The starting design is an antibody Fv modelled against an SCP2 domain-containing protein from Eumetazoa. Its VH and VL domains meet over a short target loop and the flanking helices, while CDR-H3 reaches between the target's first helix and its C-terminal stretch.

Target: MSLQSDAVFQKIIDGLKDNEAKAKSVNGVFLYKITKGGKVAKEWTLDCKNAKAYEGPAQGVKVDTTLTVADEDMVDIALGKLNPQAAFMKGKLKIAGNIMLTQKLAPLLKTDAKL

Starting design: VH: QVQLVQSGAEVKKPGSSVKVSCKASGYNFNLGVISWVRQAPGQGLEYLGYIFPLVGSTNYNDKFKGRVTITADKSTSTAYMELSSLRSEDTAVYYCAREGVEFFPDDENVWGQGTMVTVSS VL: DVVMTQSPLSLPVTLGQPASISCRSSQSLKFLGGDNYLYWFQQRPGQSPRRLIYKGSNRDSGVPDRFSGSGSGTDFTLKISRVEAEDVGVYYCMQSWDLPHTFGQGTKLEIK

This is the structural model for those sequences.
Amino acid sequence: MSLQSDAVFQKIIDGLKDNEAKAKSVNGVFLYKITKGGKVAKEWTLDCKNAKAYEGPAQGVKVDTTLTVADEDMVDIALGKLNPQAAFMKGKLKIAGNIMLTQKLAPLLKTDAKL
Amino acid sequence: QVQLVQSGAEVKKPGSSVKVSCKASGYNFNLGVISWVRQAPGQGLEYLGYIFPLVGSTNYNDKFKGRVTITADKSTSTAYMELSSLRSEDTAVYYCAREGVEFFPDDENVWGQGTMVTVSS
Amino acid sequence: DVVMTQSPLSLPVTLGQPASISCRSSQSLKFLGGDNYLYWFQQRPGQSPRRLIYKGSNRDSGVPDRFSGSGSGTDFTLKISRVEAEDVGVYYCMQSWDLPHTFGQGTKLEIK
Repeated sequence: MSLQSDAVFQKIIDGLKDNEAKAKSVNGVFLYKITKGGKVAKEWTLDCKNAKAYEGPAQGVKVDTTLTVADEDMVDIALGKLNPQAAFMKGKLKIAGNIMLTQKLAPLLKTDAKL
Repeated sequence: QVQLVQSGAEVKKPGSSVKVSCKASGYNFNLGVISWVRQAPGQGLEYLGYIFPLVGSTNYNDKFKGRVTITADKSTSTAYMELSSLRSEDTAVYYCAREGVEFFPDDENVWGQGTMVTVSS
Repeated sequence: DVVMTQSPLSLPVTLGQPASISCRSSQSLKFLGGDNYLYWFQQRPGQSPRRLIYKGSNRDSGVPDRFSGSGSGTDFTLKISRVEAEDVGVYYCMQSWDLPHTFGQGTKLEIK
């Protein structure tokens, strides 16, 4: 199933390859559950311990933090149109597990883009 | 050089719709966000929503209760904003603006010249 | 929606003197790592808006260094160190913390 957020995750995959040491400093494994119509449509694993990301559940590593977000909201966040902390406070971004690791993840995913 | 050129002024009756075009040039249209902002006479700026043409994603200000539709035509590098069920308070200048995005760096902020839409009986 | 409140709404200044415009948000715009999701725009008479400052304090390309943005969290200021005739217009702050993005009411700057 093709989702709008697929382009976001492809950029994340490329970014982890390009910033291996920075990715490993996060030292966590993140599972994104992307929803469409209230149901999980796709999962992505960000394995920052090994500086790689891929579609589907975690392979050979334990998930530290699970993030659940609608496809459209994930795009809004990635474009910088919606701050992820605002999304969390409004219930658009749900976080389970080690929430403190998301503080390390956010700077890793940020770009130098202006708005 | 980035440039946004909008369609011309329109006079509309209440209950009708208007569709404003915004033709972009000088950058990769697919990788920039086009936002729409309006300004009623003598008033401030009001955000309508945006489109990201690469994936076709949109977001609309709920104030307009589904009356706003924003689209893009990649083949002509043109964004469109349609406002339906027009009311007299929709009389405003409508601007398109190109904005940067965090994951697809392209950081130039450029505004179209504005399109006056007058809604009167 | 995040409410943005500007003051003053009208700002007559003498040519060559400094000007200061305040913007307050109804919630913090400061994110992890220190970025503030706050922007300043200038609208000269009869023209479209133009971005001056992005992310709280960063001057956009081509913006004179007499313009500066400062502040954090909920309180922000745009300063013009020496007002020139070309600075006449309306100034808006905008937040990008939450959708919909929202603007302050505008501050009309005029030369006395």

All structures and outcomes here are computed predictions, untested by experiment. Numbering runs sequentially along each chain, and binder residues are marked VH or VL.

At the centre, target Leu79 lies against VH Val33, Tyr50, Phe52 and Val101. Nearby, target Lys81 forms a salt bridge with VH Glu99, and target Asp76 accepts hydrogen bonds from VH Tyr50 and Asn59. Each round tests a mutation on the incumbent, the best design so far.

VH Tyr50, besides bonding to target Asp76, rests against it, Leu79 and Lys81. Is tyrosine 50 to proline a help or a hindrance to predicted binding? A large hindrance, and the variant has no reliable pose. Proline removes both ring and hydroxyl, and probably distorts the strand beneath them.

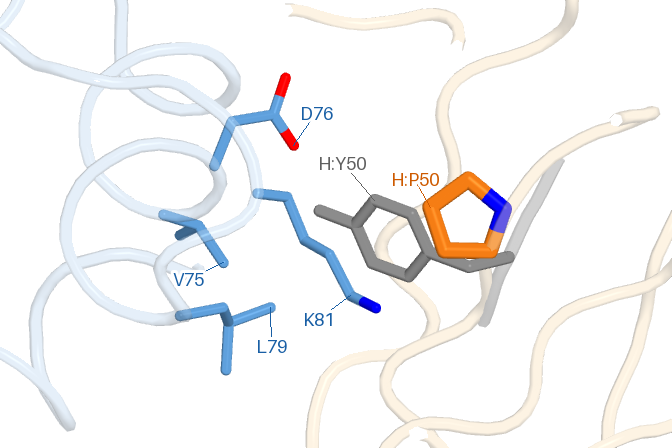
VH tyrosine 50 to proline, laid onto the earlier pose, with the old side chain gray, the new one orange and target Val75, Asp76, Leu79 and Lys81 blue. Here and below, any dashes link polar atoms that lie close in one sampled model; only those that persist from model to model count as bonds in the text.

At the same position beside target Asp76, would VH tyrosine 50 to phenylalanine be a gain or a loss? A loss of predicted binding, with the docking left uncertain. Phenylalanine lacks only the hydroxyl, which suggests that the hydrogen bond to target Asp76 matters.

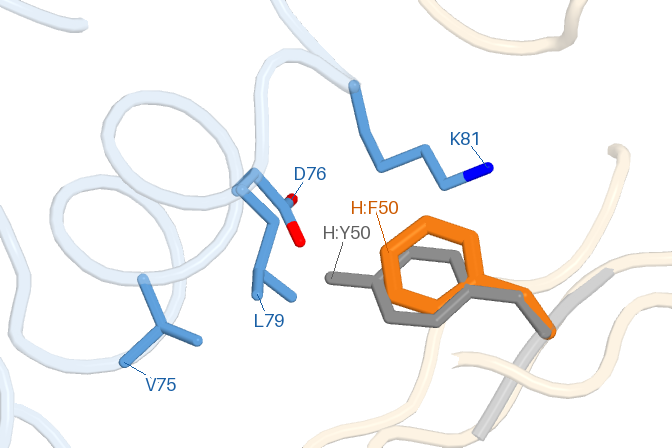
VH tyrosine 50 to phenylalanine, laid onto the earlier pose beside target Val75, Asp76, Leu79 and Lys81.

VH Glu102 touches target Gly80 and makes a backbone hydrogen bond to target Thr111. Should we expect glutamate 102 to proline to bind less well than the incumbent? Yes, weaker binding is expected. No dependable pose emerges, but proline may restrict a backbone shape that CDR-H3 needs.

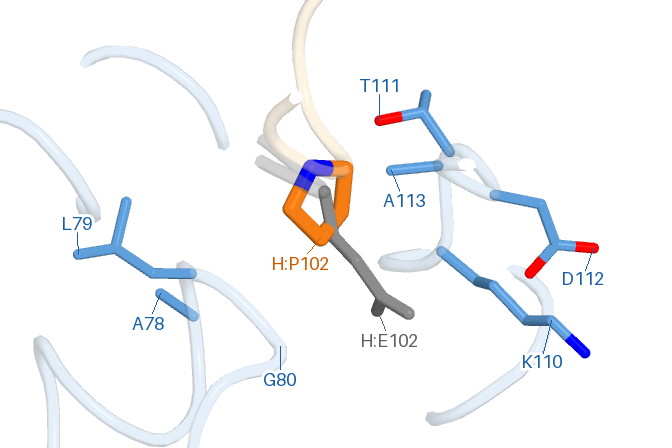
VH glutamate 102 to proline, near target Gly80, Lys110 and Thr111.

Does VH tyrosine 50 to histidine, replacing the ring that meets target Asp76, Leu79 and Lys81, damage the interface? Yes, predicted binding suffers, and the placement is unsure. Histidine can form hydrogen bonds, but it is shorter and may not reach where the hydroxyl does.

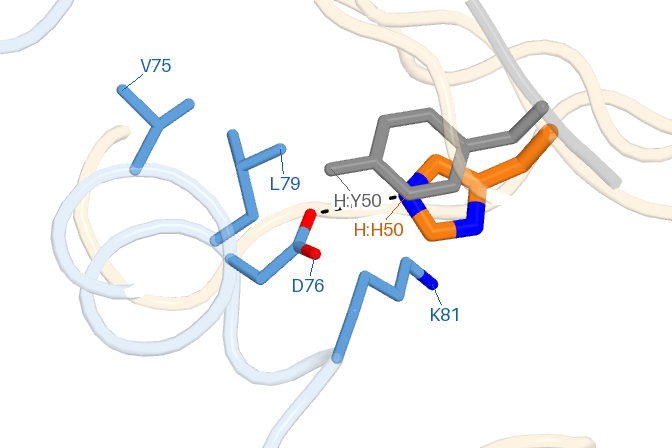
VH tyrosine 50 to histidine, with target Asp76, Leu79 and Lys81.

VH Val55 leans on target Gln4. Does valine 55 to threonine tighten or loosen the modelled complex? It loosens it, leaving no trustworthy contacts to inspect. The side chains are similar in shape, so exchanging a methyl for a hydroxyl probably costs nonpolar packing.

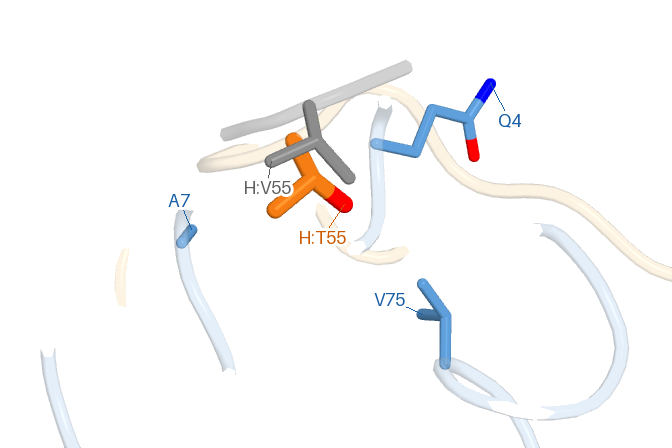
VH valine 55 to threonine, with target Gln4, Ala7 and Val75.

VL Asp98 forms a salt bridge with target Lys90. Will aspartate 98 to leucine let the binder engage more strongly? No, less strongly in the prediction, and without a settled pose. Leucine cannot pair with the lysine's charge, which is the likely cost.

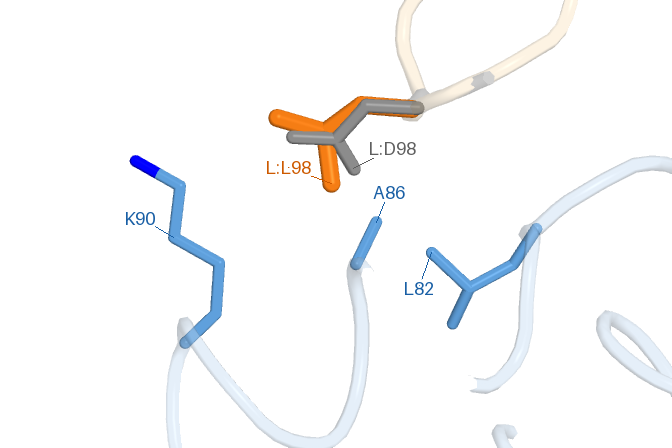
VL aspartate 98 to leucine, with target Leu82, Ala86 and Lys90.

The starting design is still the incumbent, and its VH Pro105 only grazes target Ala113. What is your verdict on proline 105 to aspartate: help, hindrance or neither? A help to predicted binding, and the mutation is kept. The aspartate finds no lasting partner on the target, though VH Ser35 gains a hydrogen bond to target Lys81. The benefit may be indirect, with the loop settling differently once the proline is gone.

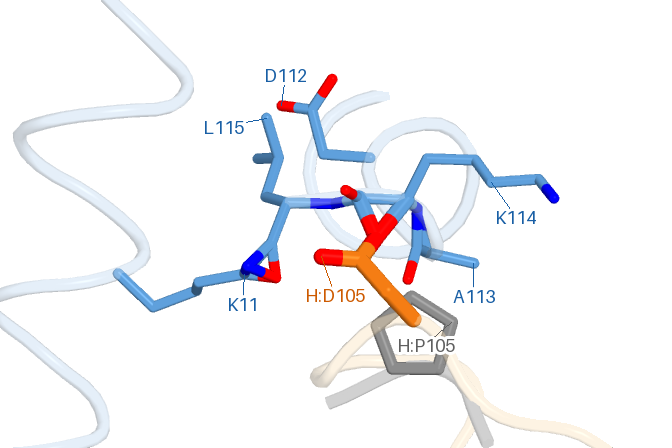
VH proline 105 to aspartate, near target Lys11, Asp112, Ala113 and Lys114.

VH Phe103 now sits against target Val8, Lys11, Ile12 and Ala78. Would phenylalanine 103 to leucine be a gain or a loss? A large predicted gain, and this variant becomes the incumbent. The leucine nestles against target Val8, Ala78 and Leu109, and its backbone hydrogen-bonds to those of target Ala78 and Thr111. VH Asp105 also comes to rest on target Lys110. The smaller side chain probably fits this hydrophobic pocket better, letting the main chains approach.

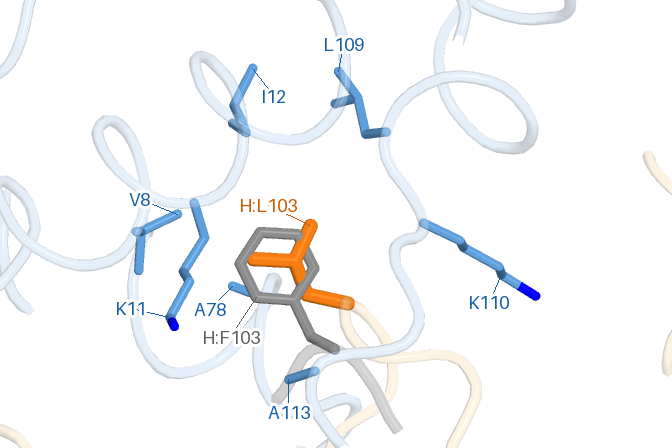
VH phenylalanine 103 to leucine, among target Val8, Lys11, Ile12, Ala78 and Leu109.

VL Lys30 just brushes target Gln85. Would you anticipate weaker binding from lysine 30 to serine? No, comparable binding is predicted, and the incumbent stays. Serine brushes the same residue, and VH Asp105 loses its contact with target Lys110 at little apparent cost.

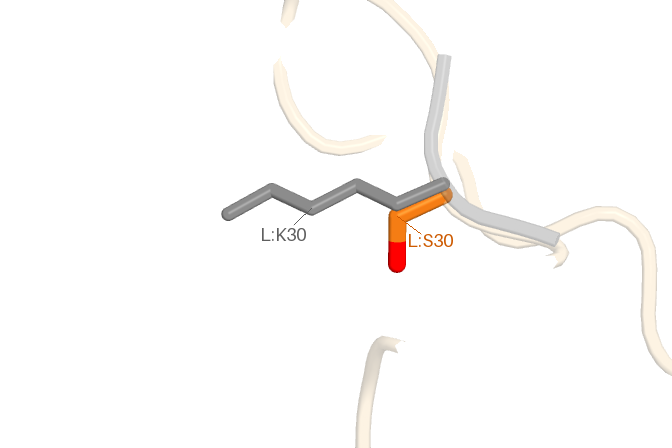
VL lysine 30 to serine, with no target residue close enough to draw.

VL Phe31 lies across target Asn83, Pro84 and Gln85. Does phenylalanine 31 to tyrosine damage the interface? No, it benefits predicted binding and is carried forward. Tyrosine touches the same residues, so the contacts do not explain the gain.

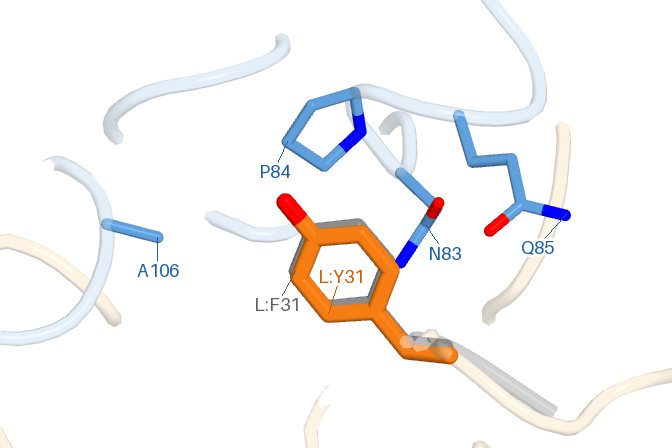
VL phenylalanine 31 to tyrosine, with target Asn83, Pro84, Gln85 and Ala106.

In this incumbent, VH Phe104 contacts target Lys11 and Ala113 and shares a backbone hydrogen bond with the latter. Does phenylalanine 104 to serine tighten or loosen the modelled complex? It loosens it greatly. Serine merely skims target Ala113 and Lys114. Although VH Glu102 picks up contact with target Leu79, VH Leu103 loses target Val8 and Leu109 and its backbone bond to target Ala78. The ring seems to brace its neighbour in the pocket.

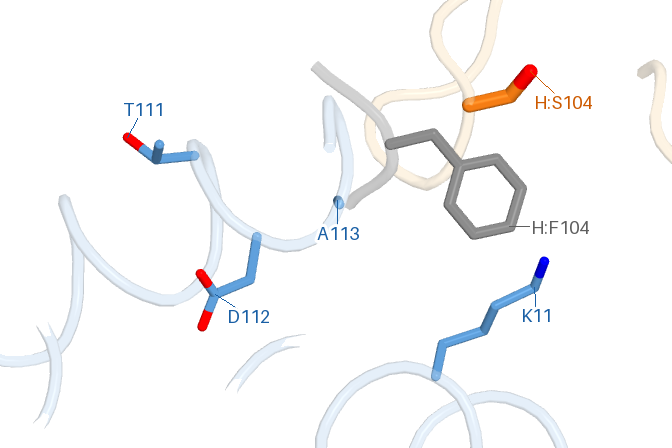
VH phenylalanine 104 to serine, with target Lys11, Thr111, Asp112 and Ala113.

VH Ser57 is in faint contact with target Gln4, Val75 and Leu79. Will serine 57 to methionine give a stronger hold? No, the predicted hold is weaker, even though methionine presses against target Gln4, Glu72 and Val75. The added contacts do not account for this; perhaps the long side chain crowds the site.

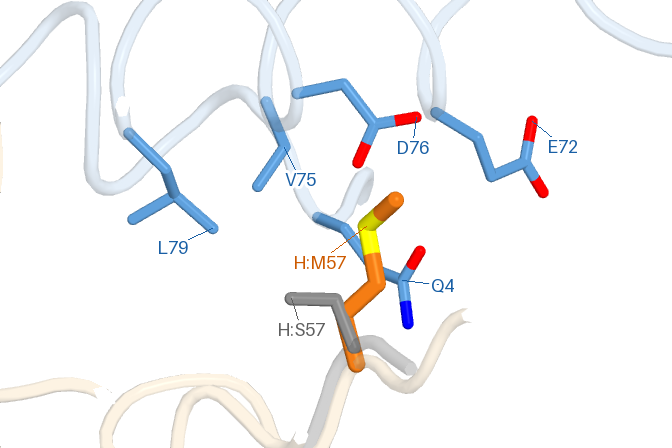
VH serine 57 to methionine, near target Gln4, Glu72 and Val75.

VH Phe52 rests on target Leu79. Is phenylalanine 52 to leucine a help, a hindrance or neither? A severe hindrance to predicted binding. Leucine still reaches target Leu79, but VH Leu103 parts from target Leu109, and VH Asp105 from target Lys110. The broad ring may set the seating on which CDR-H3 depends.

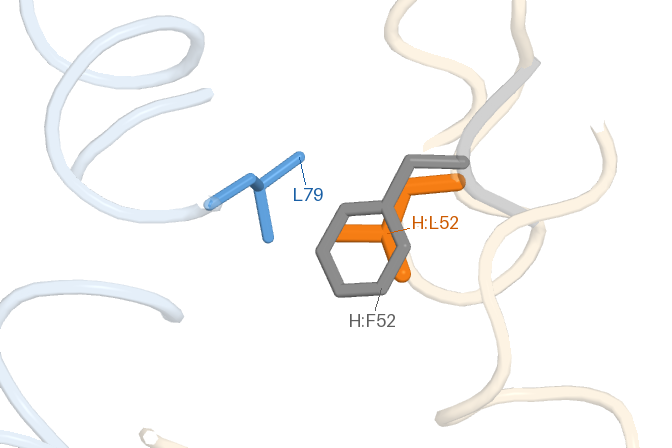
VH phenylalanine 52 to leucine, beside target Leu79.

VH Glu102 now touches target Gly80, forms a salt bridge with target Lys110 and bonds backbone to backbone with target Leu79. In this changed setting, would glutamate 102 to proline be a gain or a loss? A large predicted loss. Proline lies against target Asp112 and Ala113 instead, and VH Leu103 leaves target Ala78 and Leu109. A new backbone bond from VH Leu103 to target Lys110 and a salt bridge from VH Asp107 to target Lys114 do not compensate. Proline has neither a charge nor a backbone NH, and it appears to shift the loop out of register.

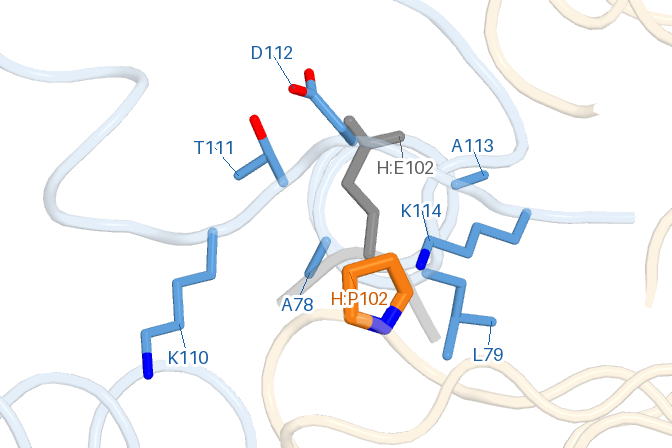
VH glutamate 102 to proline, near target Leu79, Lys110, Asp112 and Ala113.

VL Lys30 still makes glancing contact with target Gln85. Should we expect lysine 30 to valine to bind less well? No, similar binding is expected, and the incumbent stands. Valine has no persistent target contact, suggesting again that this position contributes little.

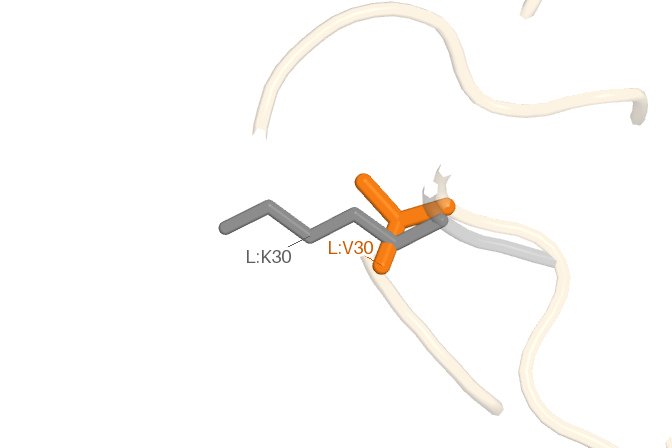
VL lysine 30 to valine, with no target residue near enough to show.

The best design overall combines VH proline 105 to aspartate, VH phenylalanine 103 to leucine and VL phenylalanine 31 to tyrosine. It is predicted to bind far better than the start.

Final design: VH: QVQLVQSGAEVKKPGSSVKVSCKASGYNFNLGVISWVRQAPGQGLEYLGYIFPLVGSTNYNDKFKGRVTITADKSTSTAYMELSSLRSEDTAVYYCAREGVELFDDDENVWGQGTMVTVSS VL: DVVMTQSPLSLPVTLGQPASISCRSSQSLKYLGGDNYLYWFQQRPGQSPRRLIYKGSNRDSGVPDRFSGSGSGTDFTLKISRVEAEDVGVYYCMQSWDLPHTFGQGTKLEIK

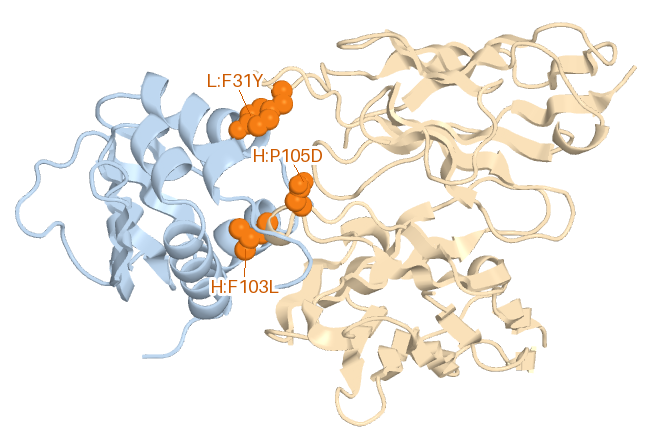
The whole final complex, with the target pale blue, the binder pale orange and the side chains that differ from the start as orange spheres.

For this target, the predictions favor aromatic packing around its Leu79, with phenylalanine at VH 52 and tyrosine at VH 50, whose hydroxyl can reach target Asp76. The favored designs also keep acidic partners for the target's lysines: VH Glu99 for Lys81, VH Glu102 for Lys110 and VL Asp98 for Lys90. In CDR-H3, they favor leucine at VH 103 for the pocket lined by target Val8, Ala78 and Leu109, phenylalanine beside it at VH 104, and aspartate over proline at VH 105. Tyrosine at VL 31 suits the stretch from target Asn83 to Gln85, while VL 30 tolerates both replacements tried.

The predictions argue against proline at VH 50 or 102, giving up the rings at VH 52 or 104, and swapping VH Tyr50 for phenylalanine or histidine. They also disfavor a polar threonine at VH 55, a long methionine at VH 57 and an uncharged leucine at VL 98.